A long, largely hydrophobic helix offers few polar anchors, so a binder must cover its side chains closely while accommodating the charged residues near either end. This site, on a DUF4363 family protein from Evansella, also takes in neighbouring loops and helices. All structures and outcomes here are computed, and none comes from an assay.

Target sequence: MMERVINSKTAKVLLTIFIIAGISWWHSAAETADNPLSRQADRVMESIDKENWDEAKREVVQLREEFERKRWFMELFGPTEHVTVTRYNLISLVEAVHGENKTESKQLLAKVKGRLNEFVVF

Starting minibinder, the first parent sequence: SLESEVFVAVARFAVNELEKAANRIMASPKRYFLLLRLLIPVADIIIDSIIEDLDDNPDDSEEIKEQKLYNLRRAKEIKEKIEEYIKNN

Predicted structure:
């Protein structure tokens, strides 16, 4: 009877190598993907810097709406607590922009942007 | 035996790849918790397979046994690092 060189244990470990490679490719694809929320946040920051409040008001509402549409996905990848904190900061940001408060708007937007960089979103 | 030497080589490679993937993902500013959670059962498969292989091959040379135990320890340490990262972030 011929001895097998690759047994059940070895086959399982070989399978893990392919799974790890797949996870690594997923990570690479996700790392290089544009984050649409970050792009929108950058547009809001630019408008605030130029004191274009009409544009900033529209853009910040769009940011909030897009965030809410994708919230389920960010919560799936986790952590949910950080997504919740960001949601509250975003609500405050909308108010600050409508009040045309440049300093407060930039501070809140910086907090939101910092958290957005931590989330996986497509 | 040849079978044991093949297992050691395959297990070492798998642990190396697990370590590289986990460290790269955890170093990212993005929080890839889902990907890390998927690596935990993968690490468990590697760990359980090494333990089974050690149990199945009591007559392995001391050198081979040391290699298996070393990679078992590495895999456990990587799994713990992943779990700690998820808890702290």
């Amino acid at each position: 009877m011929m001895e097998r060189v690759i047994n059940s244990k070895t086959a399982k470990v070989l399978l893990t190598i392919f799974i790890i490679a797949g996870i690594s490719w997923w990570h690479s694809a996700a790392e290089t993907a544009d984050n649409p929320l970050s792009r929108q946040a950058d547009r809001v920051m630019e408008s605030i810097d130029k004191e274009n409040w009409d544009e900033a008001k529209r853009e910040v509402v769009q940011l909030r709406e897009e965030f809410e549409r994708k919230r389920w996905f960010m919560e799936l990848f986790g952590p949910t607590e950080h997504v919740t904190v960001t949601r509250y900061n975003l609500i405050s940001l909308v108010e600050a922009v409508h009040g045309e408060n440049k300093t407060e708007s930039k501070q809140l937007l910086a907090k939101v942007k910092g958290r957005l960089n931590e989330f996986v979103v497509f | 035996s040849l079978e044991s030497e093949v297992f050691v080589a395959v297990a070492r490679f798998a642990v190396n790849e697990l370590e590289k993937a986990a460290n790269r993902i955890m170093a990212s500013p993005k929080r890839y918790f889902l990907l890390l959670r998927l690596l935990i059962p993968v690490a468990d498969i590697i760990i359980d397979s090494i333990i089974e292989d050690l149990d199945d091959n009591p007559d392995d040379s001391e050198e081979i046994k040391e290699q298996k135990l070393y990679n078992l320890r590495r895999a456990k340490e990587i799994k713990e690092k992943i779990e700690e990262y998820i808890k702290n972030n």

Mutations always refer to the binder, and target residues are identified as such.

## Variant 1

This variant combines p.Leu2Phe, p.Ile25Leu, p.Tyr32Thr and p.Leu34Lys. Leu2 grazes target Val5, Ile25 meets target His27, and Leu34 meets target Phe77. Tyr32 contacts target His27, Ala30 and Val120 and hydrogen-bonds to target Glu31. After these mutations, predicted affinity is about the same. Thr32 hydrogen-bonds to target His27, Lys34 to the target backbone, and Phe2 packs against target Val5, perhaps offsetting the lost ring.

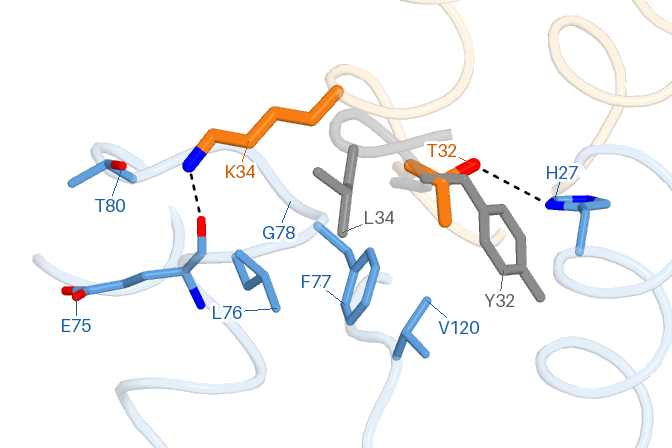
Mutations p.Tyr32Thr and p.Leu34Lys near target His27 and Phe77, with old side chains gray, new ones orange and target residues blue. In every panel, a dashed line is a polar contact in that particular model; only those that persist from model to model count as bonds in the text.

## Variant 2

Here p.Leu35Trp alters a residue lying against target Ile23, Trp26 and His27, while p.Glu52Val alters one beside target Lys9. The result is predicted parity. Trp35 additionally reaches target Phe77, but nearby loop contacts disappear, possibly cancelling any benefit.

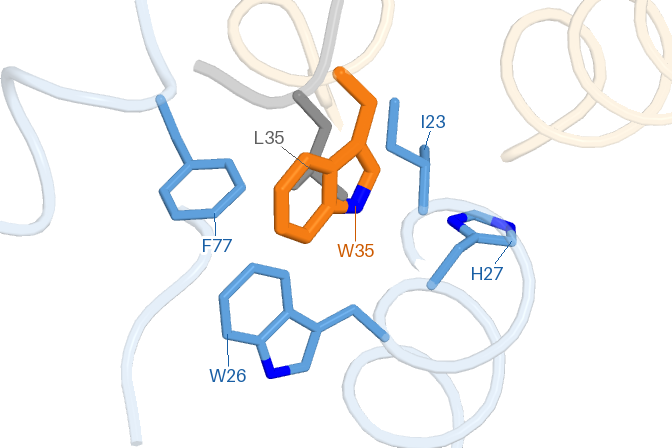
Mutation p.Leu35Trp among target Ile23, Trp26, His27 and Phe77.

## Variant 3

The mutations are p.Ala14Ile, p.Arg24Glu, p.Ser28Glu and p.Leu38Glu. Ala14 touches target Ile17, Arg24 touches target His27, Ser28 hydrogen-bonds to target Glu31, and Leu38 brushes target Ile23 and Trp26. Together they probably impair binding severely. No reliable complex emerges. Repulsion from target Glu31, charge beside hydrophobic residues and crowding at position 14 are all plausible causes.

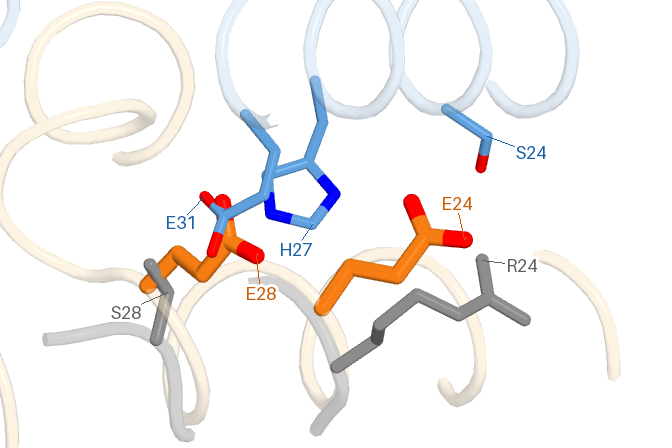
Mutations p.Arg24Glu and p.Ser28Glu, overlaid on the parent pose near target Ser24, His27 and Glu31.

## Variant 4

This variant pairs p.Arg31Ser with p.Asn57Glu. Arg31 touches target Pro79 and forms a salt bridge with target Glu118, but lies near positively charged target Arg115. Asn57 grazes target Lys9. Afterwards, modelled affinity is essentially unchanged. Ser31 keeps a backbone hydrogen bond to target Glu118, and losing attraction and repulsion together may balance out.

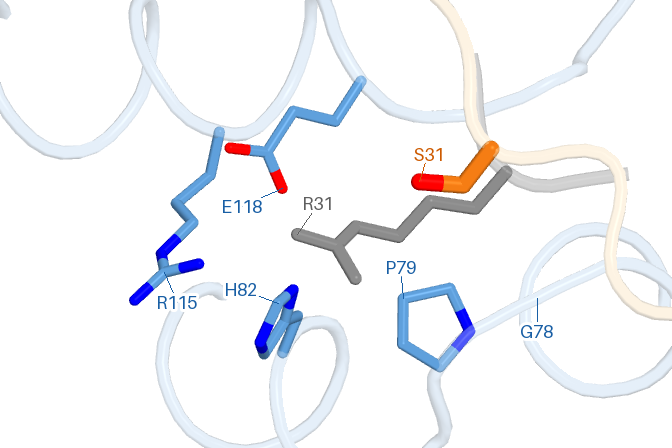
Mutation p.Arg31Ser near target Pro79, Arg115 and Glu118.

## Variant 5

Both p.Leu38Tyr and p.Leu39Glu face target Ile23, which Leu38 brushes and Leu39 contacts firmly. The variant gives predicted parity. Both replacements only skim that isoleucine, suggesting that close packing here is not essential.

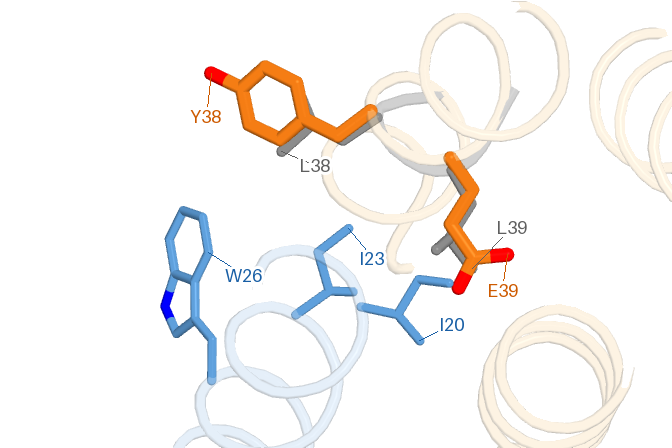
Mutations p.Leu38Tyr and p.Leu39Glu near target Ile20, Ile23 and Trp26.

## Variant 6

Mutation p.Val10Pro changes a residue nestled against target Thr10, Val13 and Leu14, and p.Tyr32Ser removes the ring beside target His27. They probably make little difference to binding. Both new residues touch only lightly, but a new salt bridge from binder Arg24 to target Glu31 may compensate.

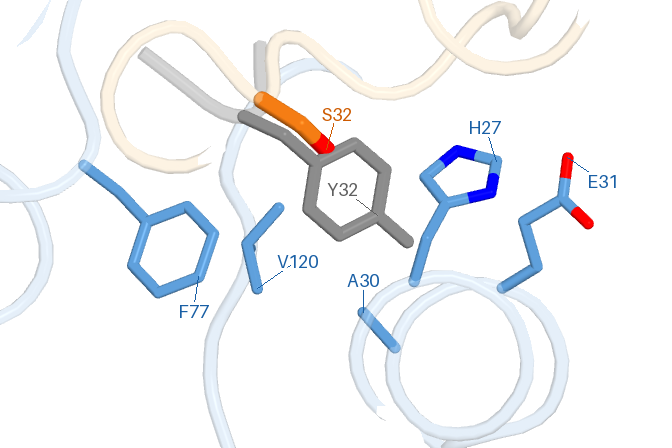
Mutation p.Tyr32Ser near target His27, Glu31 and Val120.

## Variant 7

This variant carries p.Leu2Ala, p.Glu3Gln, p.Arg31Ile and p.Ile46Glu. Leu2 and Glu3 skim the target's N-terminal region, Arg31 pairs with target Glu118, and Ile46 rests on target Thr16. After these mutations, predicted affinity is far lower, with no dependable binding arrangement. Since serine was tolerated at 31, the lost salt bridge seems an insufficient explanation. Branching there, or burying a carboxylate at 46, may be responsible.

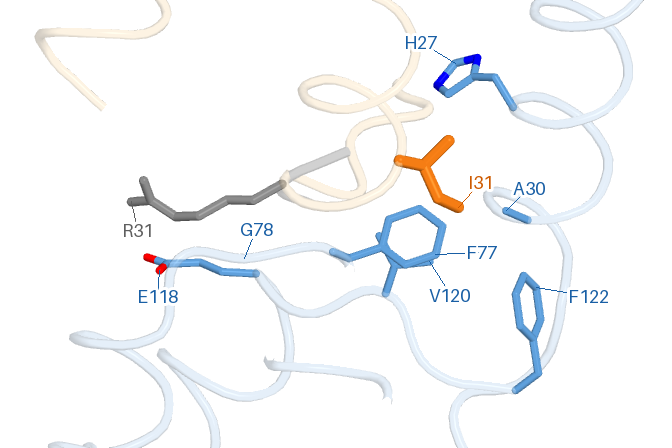
Mutation p.Arg31Ile, overlaid on the parent pose near target Phe77, Gly78 and Glu118.

## Variant 8

The mutations are p.Phe7Ile, p.Ala14Pro, p.Phe33Met and p.Leu38Ile. Phe7 covers target Lys9, Thr10 and Val13, while Phe33 covers target Gly78 and Pro79. Ala14 meets target Ile17, and Leu38 grazes target Ile23. The outcome is a large predicted loss. Ile38 packs against target Ile23, but Ile7 and Met33 disengage, and binder Val10 loses its packing. Pro14 shifts to target Val13 and may distort the binder's first helix.

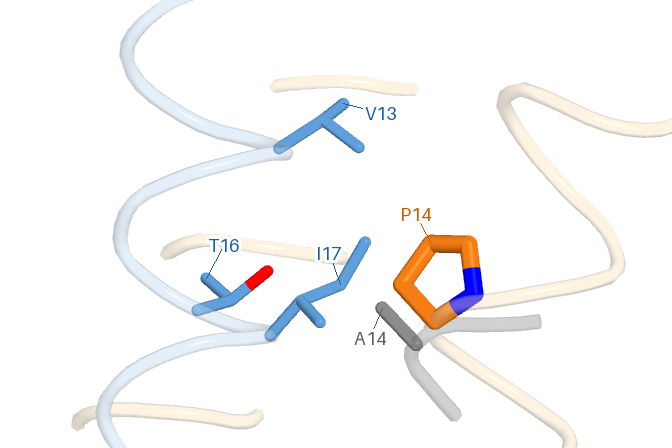
Mutation p.Ala14Pro near target Val13, Thr16 and Ile17.

## Variant 9

Here p.Phe13Leu, p.Leu35Asn, p.Arg37Lys and p.Glu52Met come together. Phe13 touches target Ile17, Leu35 spans target Ile23, Trp26 and His27, Arg37 grazes target Leu76 and Phe77, and Glu52 touches target Lys9. Binding is probably little affected. Leu13 and Met52 keep their partners, Asn35 retains only target Ile23, and Lys37 disengages. The salt bridge from binder Arg24 to target Glu31 reappears and may offset these losses.

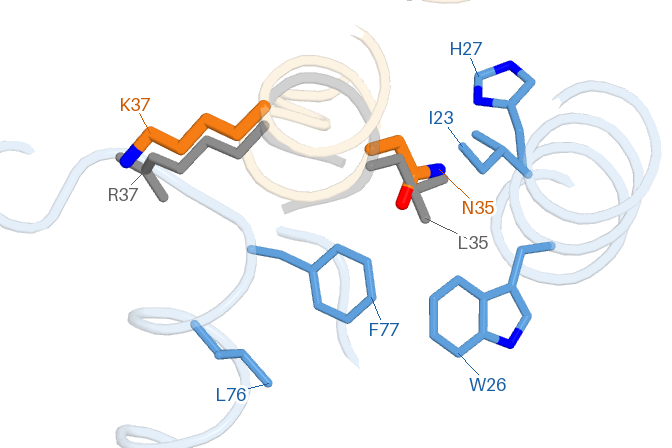
Mutations p.Leu35Asn and p.Arg37Lys near target Ile23, Trp26 and Phe77.

## Variant 10

Mutations p.Val6Leu and p.Ile25Val alter residues touching target Val5 and His27, respectively. Afterwards, computed affinity is about the same. Both contacts persist and Leu6 also reaches target Thr10, suggesting that these positions accept aliphatic groups of different sizes.

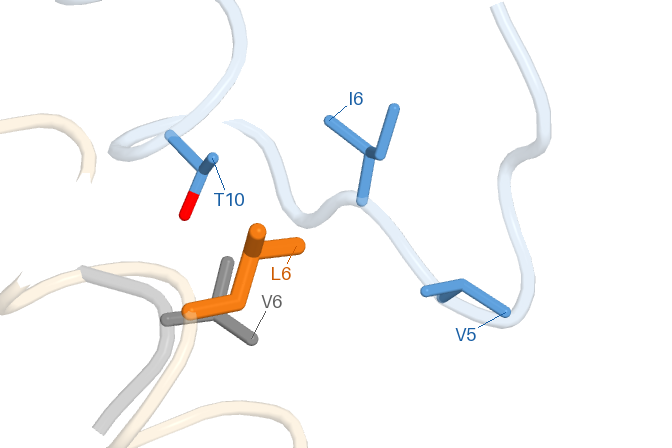
Mutation p.Val6Leu near target Val5, Ile6 and Thr10.

## Variant 11

This variant combines p.Ala21Val with p.Arg31Tyr. Ala21 hardly reaches target Ile20 and Ser24, while Arg31 sits near target Pro79, Arg115 and Glu118. The result is a predicted affinity gain, and this becomes the parent sequence. Val21 now packs against both its neighbours. Tyr31 contacts target Pro79, His82 and Glu118, keeping the backbone hydrogen bond without the charge repulsion. Better surface coverage is the likely reason, although neither mutation is tested alone.

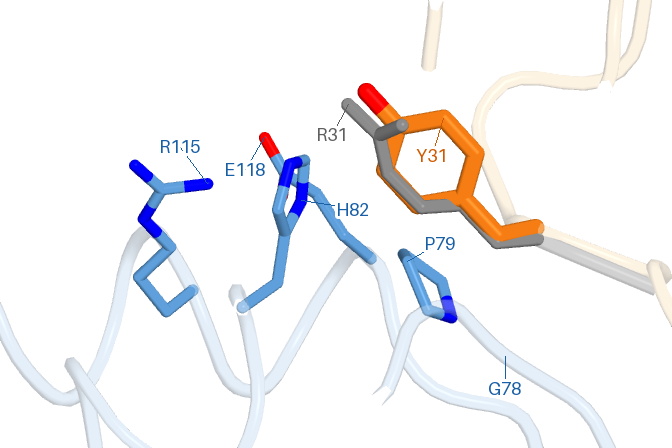
Mutation p.Arg31Tyr near target Pro79, His82, Arg115 and Glu118.

## Variant 12

The mutations are p.Leu18Met, p.Lys30Arg, p.Tyr32Met and p.Phe33Leu. In the new parent, Leu18 touches target Ile20, Lys30 touches target Glu118 and Val120, Tyr32 hydrogen-bonds to target Glu31, and Phe33 covers target Gly78 and Pro79. The changes probably impair binding. Met18 keeps its contact and Arg30 gains backbone hydrogen bonds, but Met32 loses its bonds and Leu33 leaves target Gly78. Because Tyr32 was replaceable earlier, position 33 is the stronger suspect.

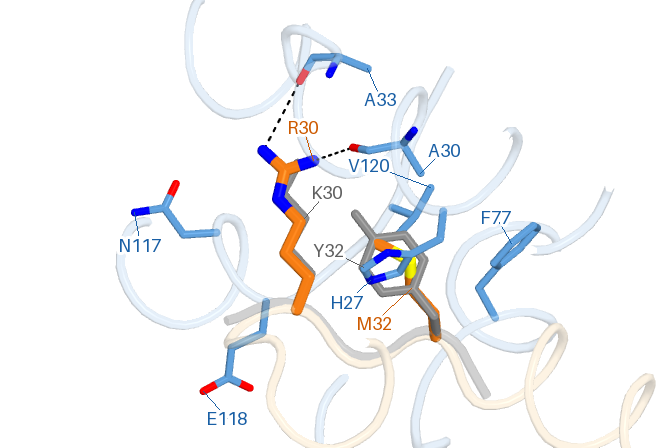
Mutations p.Tyr32Met and p.Lys30Arg near target His27, Ala30, Glu118 and Val120.

## Variant 13

This variant carries p.Arg24Lys, p.Pro29Ser, p.Leu38Val and p.Ile45Thr. Arg24 hydrogen-bonds to target Ser24 and His27, Pro29 skims target Glu31 and Glu118, Leu38 grazes target Ile23, and Ile45 touches target Lys12 and Thr16. After these mutations, predicted affinity is far higher, making this the parent sequence. Lys24 hydrogen-bonds to target Ser28, Val38 settles against target Ile23, and Thr45 retains target Thr16. Ser29 makes little contact but may relax the loop, since binder Tyr31 and Tyr32 now reach target Gly78 and Trp26, respectively. No single mutation can be credited.

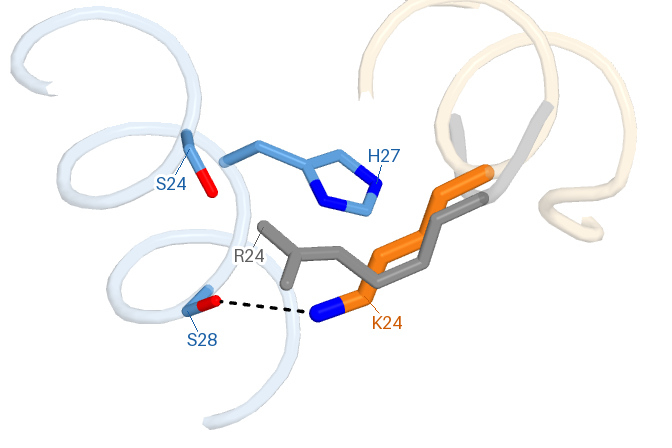
Mutation p.Arg24Lys near target Ser24, His27 and Ser28.

## Variant 14

Mutation p.Val10Ala trims the side chain facing target Thr10, Val13 and Leu14, while p.Leu69Glu lies outside the interface. The outcome is predicted parity. Ala10 makes only faint contact and Glu69 no persistent contact. As with proline earlier, valine's packing appears dispensable.

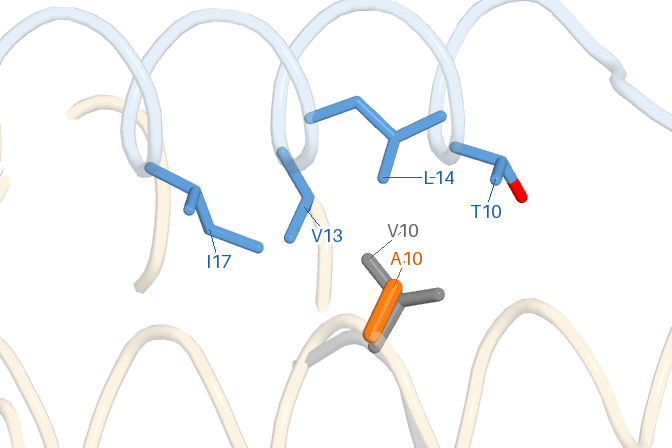
Mutation p.Val10Ala near target Thr10, Val13, Leu14 and Ile17.

## Variant 15

Mutations p.Phe13Tyr and p.Glu52Arg change residues touching target Ile17 and Lys9, respectively. They probably make no appreciable difference to binding. Both contacts survive. Position 52 has now accepted valine, methionine and arginine, so its charge seems unimportant.

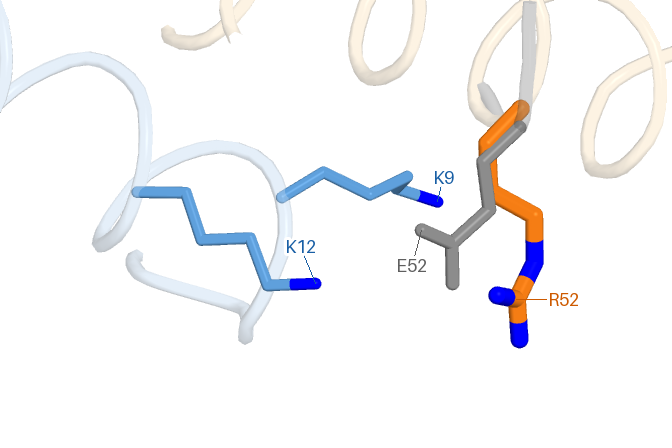
Mutation p.Glu52Arg near target Lys9 and Lys12.

## Variant 16

This variant pairs p.Phe33Ile with p.Leu39Ser. Phe33 covers target Phe77, Gly78 and Pro79, and Leu39 rests on target Ile23. Afterwards, predicted affinity is lower. Ile33 loses target Pro79, while binder Ser39 and Val38 fail to pack against target Ile23. Since glutamate was tolerated at 39, the missing ring is the likelier cause, perhaps because a flat group suits this exposed backbone.

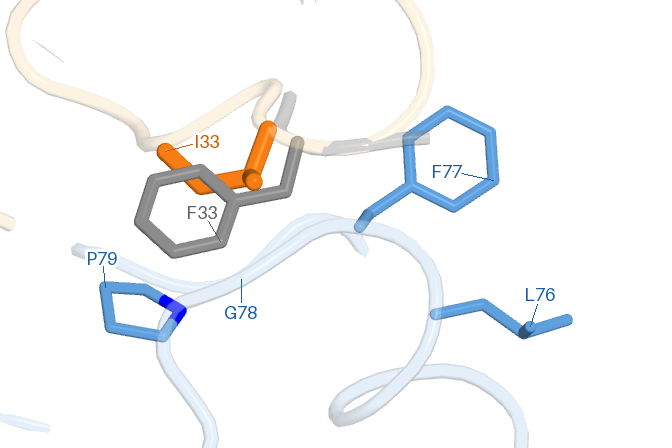
Mutation p.Phe33Ile near target Phe77, Gly78 and Pro79.

## What the target wants

Variant 13 is the best design overall, with a confidently modelled interface and far stronger predicted binding than the start. It carries p.Ala21Val, p.Arg24Lys, p.Pro29Ser, p.Arg31Tyr, p.Leu38Val and p.Ile45Thr.

Final sequence: SLESEVFVAVARFAVNELEKVANKIMASSKYYFLLLRVLIPVADTIIDSIIEDLDDNPDDSEEIKEQKLYNLRRAKEIKEKIEEYIKNN

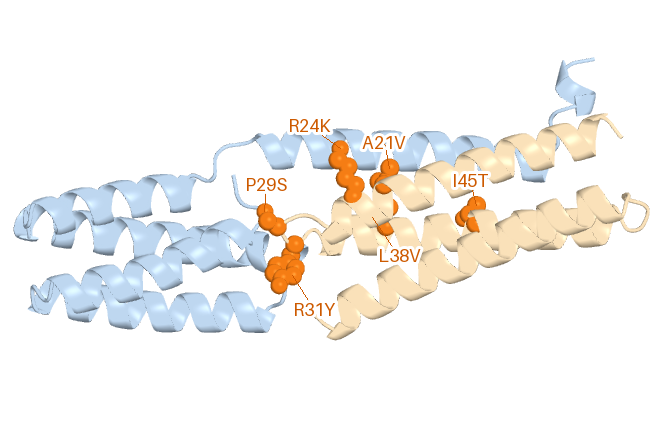
The final complex, with the target pale blue, the binder pale orange and side chains differing from the start as orange spheres.

The predictions favor two binder helices laying hydrophobic groups along the target helix, notably Phe7, Val21, Val38, Val42 and Ile46, with a small residue at 14. Around the connecting loop they favor aromatic rings, Tyr31 and Phe33, over target Gly78 and Pro79, with backbone hydrogen bonds to target Glu118 and Phe77. Binder Lys24 supplies a hydrogen bond to target Ser28, while binder Asp53 and Asp56 pair with target Lys9. Positions 10, 13, 32, 35 and 52 tolerate varied side chains.

The predictions argue against replacing Phe33, putting isoleucine or proline at 14, and introducing acids at 24, 28, 38 or 46. These cautions remain inferences, because each such change appears alongside other mutations.